Interviewer: The target is bacterial small ribosomal subunit protein uS15: MLTKEQKDEISKEFGKNEGDTGSTEVQIALLSARITYLTEHLQQQPKDFSSRRGLLKLVGQRRNFLNYLKSRNLSSYDTIIQRLAIRRQVSG

The starting nanobody, numbered sequentially along its chain, is: QVQLQESGGGLVQAGGSLRLSCAVSGIISNDYTAYWYRQAPGKQRELVAIISSKGVIIYADSAKGRFTISRDNTKNTVYLQMDNLKPEDTAVYYCNARLKKRDYWGQGTQVTVSS

Predicted starting complex, target first:
Amino acid sequence: MLTKEQKDEISKEFGKNEGDTGSTEVQIALLSARITYLTEHLQQQPKDFSSRRGLLKLVGQRRNFLNYLKSRNLSSYDTIIQRLAIRRQVSG
Amino acid sequence: QVQLQESGGGLVQAGGSLRLSCAVSGIISNDYTAYWYRQAPGKQRELVAIISSKGVIIYADSAKGRFTISRDNTKNTVYLQMDNLKPEDTAVYYCNARLKKRDYWGQGTQVTVSS
């Protein structure tokens, strides 16, 4: 679970400028941190089915943001998937 | 200024472990996000793990379950513990510190995993 300070830090790290808290890039980074957290939680608690459903939702949300970013700014999409170690989506 | 120096690489048999270290100097506040990357011969450099100054961790899929990133702010050092190593983990491993959108890179340390 991310604290307010951690969310603010991610916004500064992945935002386009100071105060950028809502950009697509920031949302993708926040989702990636939450996905890492839940993935590690589920390695320790594999029968936590509520958290497993939550993880699937986060992965889907991140994919939606990634698809949006790819259609609007391919250069930023390429940068963010490299920086966050996200597997490229193959469309063809 | 800012200098990053990796250490801990070497030759190890498959199934073995290594711990990489990245000593960071020239950043007073420890207010940087640290990254480990690797680059195998003939391949593009790829991210392995991220750890922020506030402790947010992100792993690449290839690292999940086998690698652990950590940092010791009293020593200003970032670590990558690599367990259950496989030949495909053979690469030069680089640490990176990102502060205020500036990137600082180490020179890299070779990790070779033999069968």
């Amino acid at each position: 679970m991310l604290t307010k300070e951690q969310k603010d830090e991610i916004s500064k790290e992945f935002g386009k400028n100071e105060g950028d808290t809502g950009s697509t890039e920031v949302q993708i980074a926040l989702l990636s941190a939450r996905i890492t957290y839940l993935t590690e939680h589920l390695q320790q608690q594999p029968k936590d089915f509520s958290s497993r459903r939550g993880l699937l939702k986060l992965v889907g949300q991140r994919r939606n943001f990634l698809n949006y970013l790819k259609s609007r700014n391919l250069s930023s999409y390429d940068t963010i998937i490299q920086r966050l170690a996200i597997r490229r989506q193959v469309s063809g | 200024q800012v200098q990053l120096q990796e250490s801990g690489g070497g030759l190890v048999q498959a199934g073995g472990s290594l711990r990489l270290s990245c000593a960071v100097s020239g950043i007073i506040s420890n207010d940087y996000t640290a990254y480990w990357y690797r680059q195998a011969p003939g391949k593009q450099r790829e991210l392995v793990a991220i750890i922020s100054s506030k402790g947010v961790i992100i792993y690449a899929d290839s690292a999940k379950g086998r690698f652990t990133i950590s940092r010791d702010n009293t020593k200003n050092t970032v670590y990558l513990q690599m367990d259950n190593l496989k030949p495909e983990d053979t690469a030069v491993y680089y640490c990176n510190a990102r502060l205020k959108k500036r990137d600082y890179w180490g020179q890299g340390t070779q990790v070779t995993v033999s069968s």

Designer: All structures and outcomes here are computed, with nothing measured in a lab.

Interviewer: Is predicted binding diminished in the K54V/I57Y/I58N variant?

Designer: Yes, greatly, so the starting design stays as the reference. There, binder Lys54, Ile57 and Ile58 touch target Gln6/Glu9, Thr36 and Ser32/Ala33/Leu84, respectively. The variant has no reliable pose, though polar Asn58 may suit that largely nonpolar patch poorly.

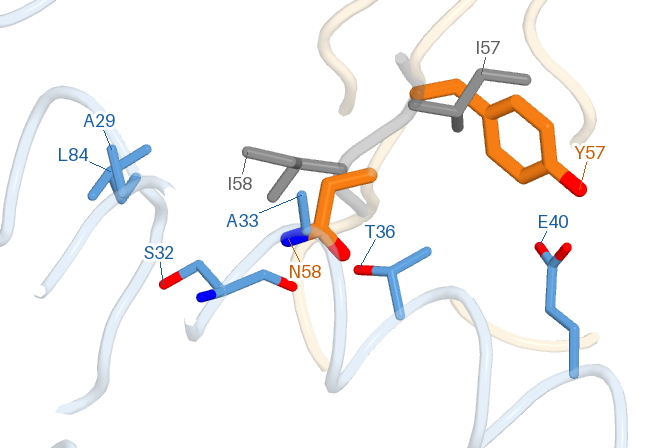
I58N/I57Y laid onto the reference pose near target Ala33, Thr36 and Leu84, with old side chains gray, new ones orange and target residues blue. These views use one predicted model apiece and draw its polar contacts as dashes; the text counts only contacts that most of the models share.

Interviewer: Does T33F/V56I/I58F favour binding or disfavour it?

Designer: It favours predicted binding and becomes the reference. Binder Phe33 gives up threonine's hydrogen bond to target Glu13 but extends its packing to Glu9 and Ile10. Binder Ile56 adds target Ala33, and Phe58 adds target Ile10. Broader packing probably helps, though no edit can be credited alone.

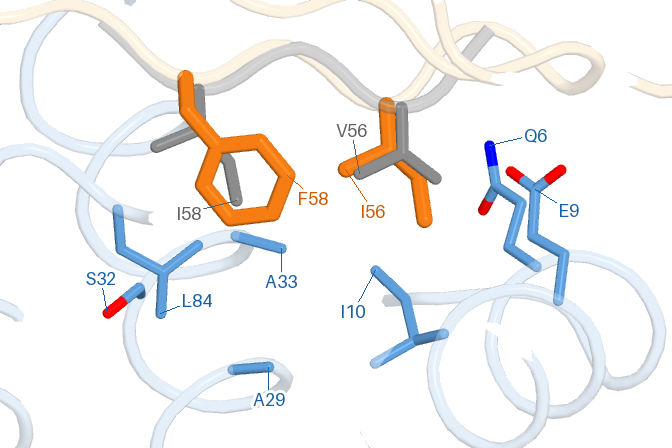
I58F/V56I beside target Ile10, Ala33 and Leu84.

Interviewer: Does I50V/K54E/K100G undermine what the reference does well?

Designer: Yes, predicted binding falls sharply, with no dependable pose. Binder Ile50 only grazes the target in the reference, and Lys100 makes no lasting contact. Repulsion between binder Glu54 and target Glu9 is a plausible cause.

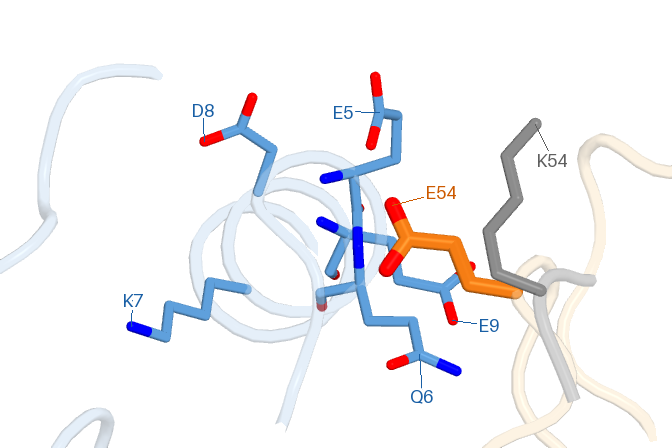
K54E laid onto the reference pose near target Glu5, Asp8 and Glu9.

Interviewer: Is the effect of I56V/I57L on affinity positive, negative or null?

Designer: Strongly positive in the prediction, making this the reference. Binder Val56 keeps target Leu2, Gln6 and Ile10 but lets go of Ala33. Binder Leu57 brushes target Ala33 and Thr36, where isoleucine brushes only Thr36. These small shifts don't explain the gain.

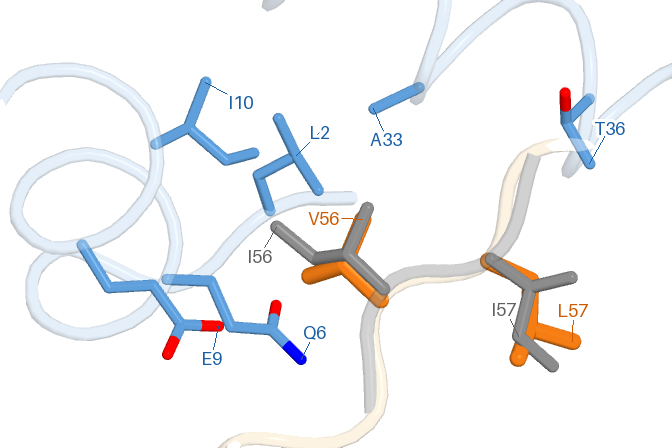
I56V/I57L beside target Leu2, Ile10, Ala33 and Thr36.

Interviewer: How would you sort F33W/L57W/K101L: stronger binder, weaker binder or no change?

Designer: A much weaker predicted binder. Both tryptophans add packing, but binder Leu101 loses lysine's hydrogen bonds to the target backbone at Lys12, Glu13 and Gly15. Binder Tyr35 also loses its bonds to target Glu13 and Arg83. Extra bulk apparently cannot replace these polar contacts.

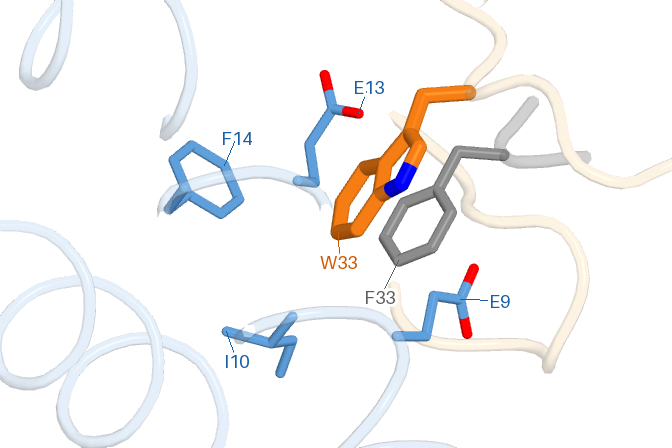
F33W beside target Glu9, Glu13 and Phe14.

Interviewer: Does G55D/Y59N/R98N improve binding?

Designer: No, predicted binding is far worse. Binder Asp55 puts a negative charge near target Glu9, and Asn98 loses arginine's salt bridge to target Glu13. Binder Asn59 trades tyrosine's packing against target Thr36 and Glu40 for a hydrogen bond to Glu40. Each could contribute.

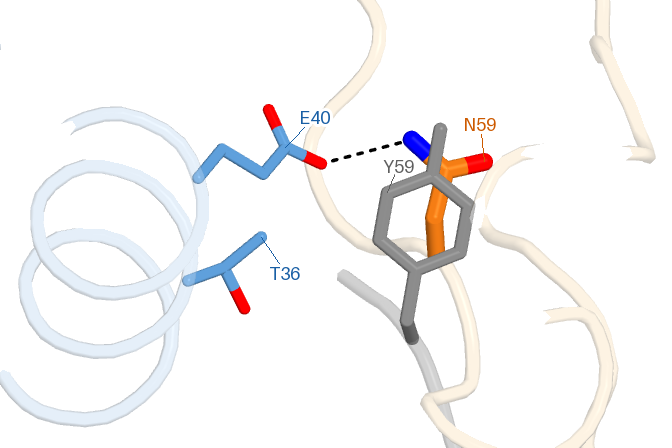
Y59N beside target Thr36 and Glu40.

Interviewer: Is binding diminished with S53G/G55L/Y59F?

Designer: Yes, severely in the prediction, and no trustworthy pose emerges. Binder Gly53 lacks the hydroxyl that serine offers target Glu9, and Leu55 may crowd a spot where glycine skims that residue. Binder Phe59 retains a ring, but its packing against target Thr36 and Glu40 is uncertain.

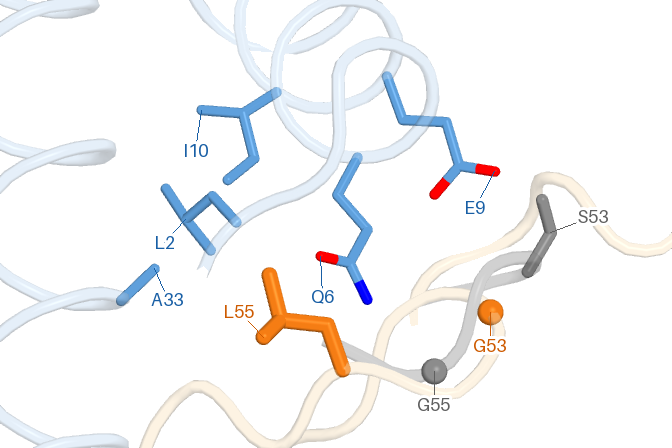
G55L/S53G near target Gln6, Glu9 and Ile10.

Interviewer: Does D31S/K54Y/F58I favour or disfavour binding?

Designer: It disfavours predicted binding. Binder position 31 has no stable contact either way, and Tyr54 preserves lysine's contacts. Binder Ile58 no longer packs against target Leu84, while Tyr35 and Ser53 lose hydrogen bonds to target Arg83 and Glu9, respectively. Those losses may explain the decline.

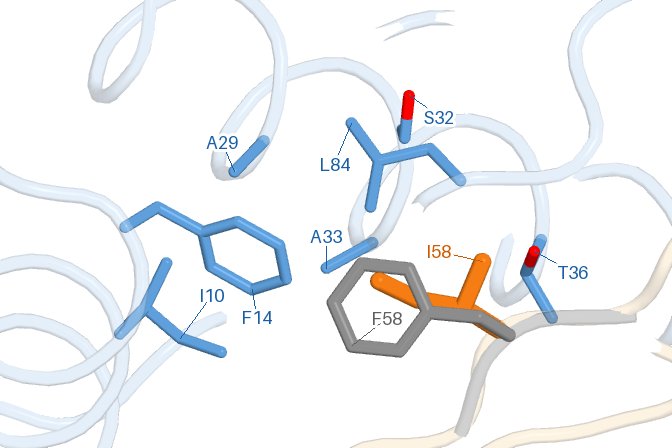
F58I beside target Ser32, Ala33 and Leu84.

Interviewer: Does F33R/S53F undermine the reference's strengths?

Designer: Yes, modelled binding drops steeply. Binder Arg33 gains a salt bridge to target Glu13 but gives up packing against Glu9 and Ile10. Binder Phe53 keeps the backbone hydrogen bond to target Glu9 and loses the side-chain one. The new charge pair seems insufficient compensation.

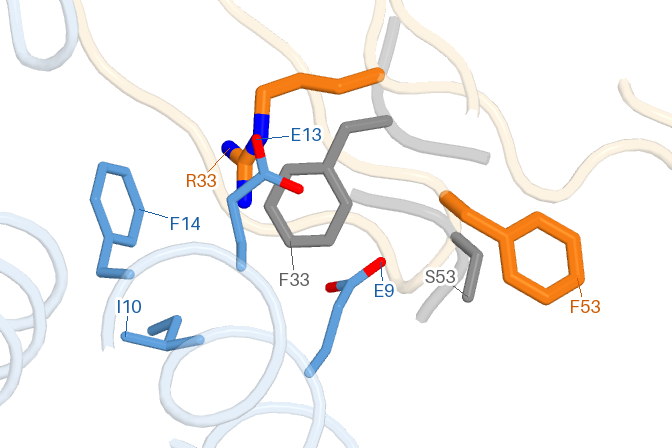
F33R/S53F beside target Glu9, Ile10 and Glu13.

Interviewer: Is F58V/K101E positive, negative or null for affinity?

Designer: Strongly negative, as predicted. The smaller binder Val58 retains target Ala33 but loses Ser32 and Leu84. Binder Glu101 loses lysine's bonds to the target backbone, probably because a carboxylate cannot donate hydrogen bonds to carbonyls.

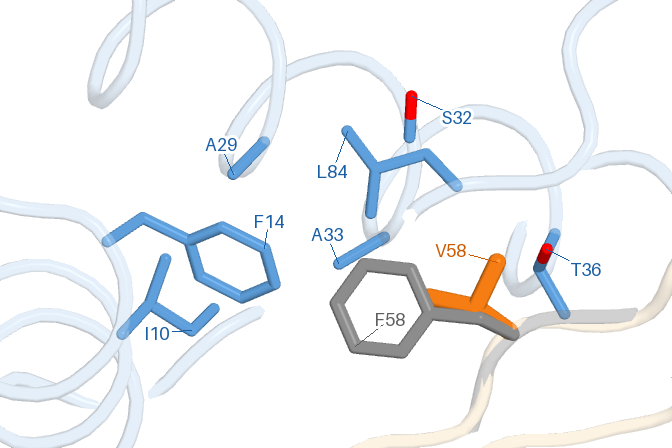
F58V beside target Ser32, Ala33 and Leu84.

Interviewer: Where does Y35E/L57D/R98H belong: stronger, weaker or unchanged?

Designer: Far weaker in the prediction, with a different pose. Binder positions 35 and 98 abandon target Glu13 for Arg53, where Glu35 forms a salt bridge and His98 packs. Binder Asp57 merely grazes target Leu56. Removing these partners of target Glu13 may unseat the original arrangement.

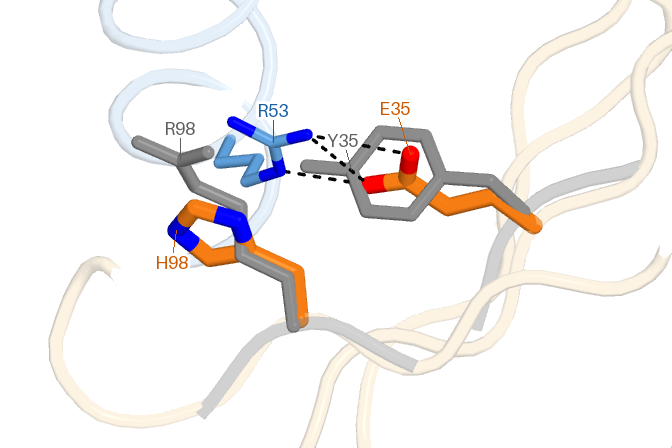
R98H/Y35E near target Arg53, with the reference binder laid onto the variant's pose.

Interviewer: Does K54R/F58S improve binding?

Designer: No, expected binding is much worse, and the binder cannot be placed reliably. Binder Arg54 conserves the positive charge, whereas Ser58 removes the ring lying against target Ser32, Ala33 and Leu84. That is the likelier cause, though it isn't isolated.

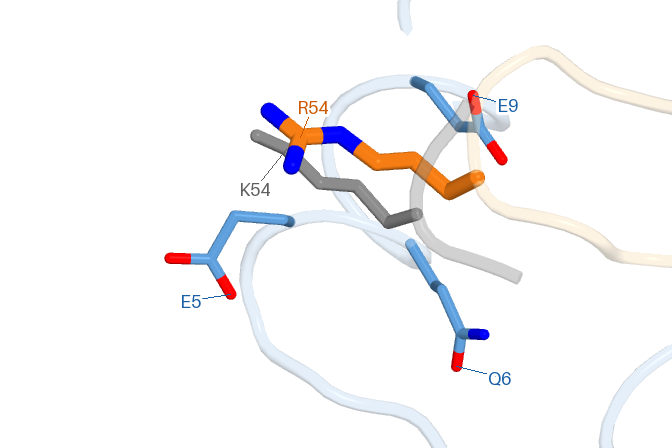
K54R near target Glu5, Gln6 and Glu9.

Interviewer: Does K54N/Y59N diminish binding?

Designer: Yes, predicted binding is greatly diminished. Binder Asn54 hydrogen-bonds to target Gln6 and Glu9 but loses lysine's packing against Glu5. Binder Asn59 again exchanges packing for a bond to target Glu40, and Ser53 loses its backbone bond to target Glu9. The short amides may cover too little surface.

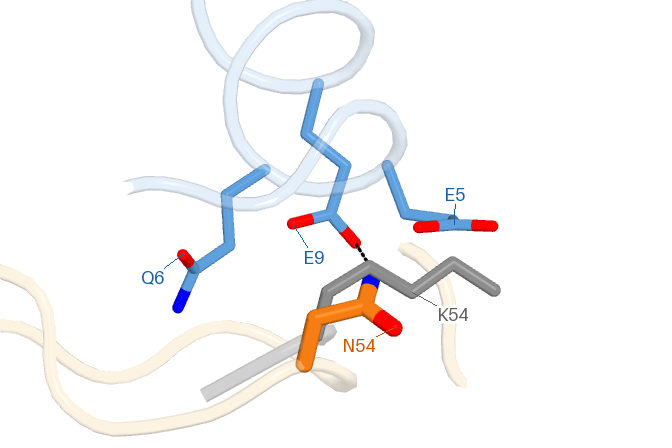
K54N beside target Glu5, Gln6 and Glu9.

Interviewer: Is binding favoured or disfavoured by V56I/F58I?

Designer: Disfavoured, according to the prediction. Binder Ile56 swaps target Leu2 for Glu9, Ile58 loses target Leu84, and Ser53 loses its backbone bond to target Glu9. Both edits stay hydrophobic, suggesting that shape matters too.

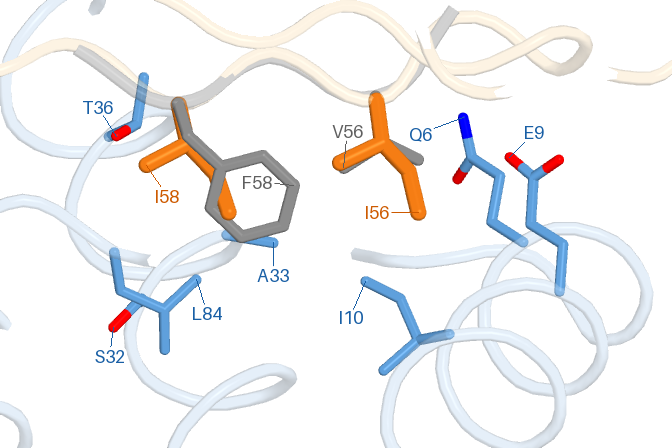
F58I/V56I beside target Glu9, Ile10, Ala33 and Leu84.

Interviewer: Does K54E/V56I/K100N undermine what the reference achieves?

Designer: Yes, computed binding is far poorer, without a credible pose. Binder Lys100 has no persistent contact to lose, and Ile56 enlarges a valine already nestled against the target. As before, binder Glu54 may be repelled by target Glu5 and Glu9, although both variants carrying it also remove binder Lys100.

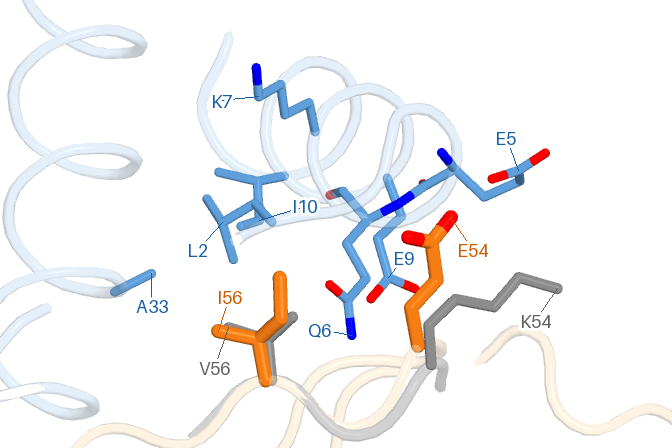
V56I/K54E laid onto the reference pose near target Glu5, Glu9 and Ile10.

Interviewer: Is the effect of F33W/R98Y positive, negative or null?

Designer: Negative for predicted affinity. Binder Trp33 gains a hydrogen bond to target Glu9 and packing against Phe14, but loses Ile10. Binder Tyr98 forfeits the salt bridge to target Glu13, and binder Tyr35 loses its bond there too. Losing this grip may outweigh the gains.

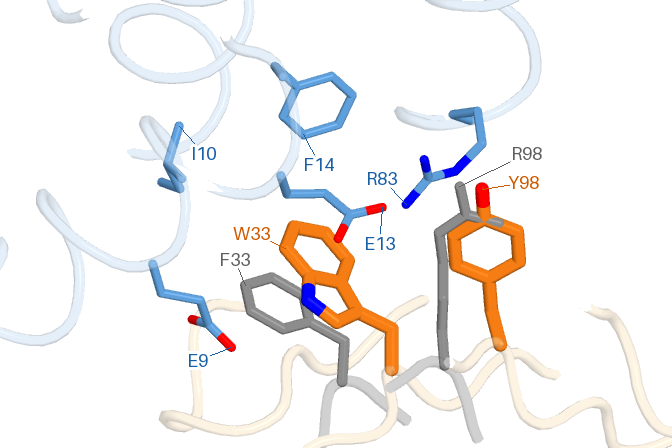
F33W/R98Y beside target Glu9, Glu13, Phe14 and Arg83.

Interviewer: Which design is best overall?

Designer: The reference established by I56V/I57L, predicted to bind far better than the start. With binder position 56 back to valine, it carries T33F/I57L/I58F: QVQLQESGGGLVQAGGSLRLSCAVSGIISNDYFAYWYRQAPGKQRELVAIISSKGVLFYADSAKGRFTISRDNTKNTVYLQMDNLKPEDTAVYYCNARLKKRDYWGQGTQVTVSS

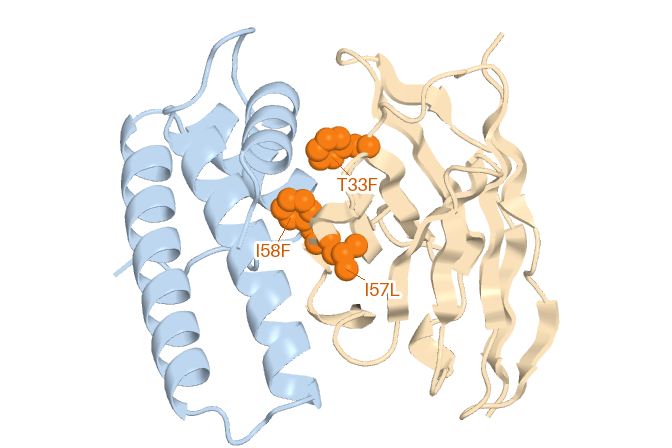
The whole final complex, with the target pale blue, the binder pale orange and side chains differing from the start as orange spheres.

Interviewer: What does this target want from a binder?

Designer: The predictions favour nonpolar packing alongside polar anchors, though grouped edits leave individual roles inferred. Binder Phe33 covers target Glu9, Ile10 and Glu13, Phe58 reaches target Leu84, and Tyr59 lies against target Thr36 and Glu40. Compact Val56 paired with Leu57 suits the binder's CDR2 loop.

For anchors, they favour hydroxyls at binder Ser52 and Ser53 for target Glu9, binder Tyr35 and positively charged Arg98 for target Glu13, and binder Lys101 as a donor to the target backbone. Binder Lys54 adds packing and backbone hydrogen bonds. They argue against acidic residues at binder positions 54 and 55, smaller side chains at 58 and 59, and bulk gained at the expense of those anchors.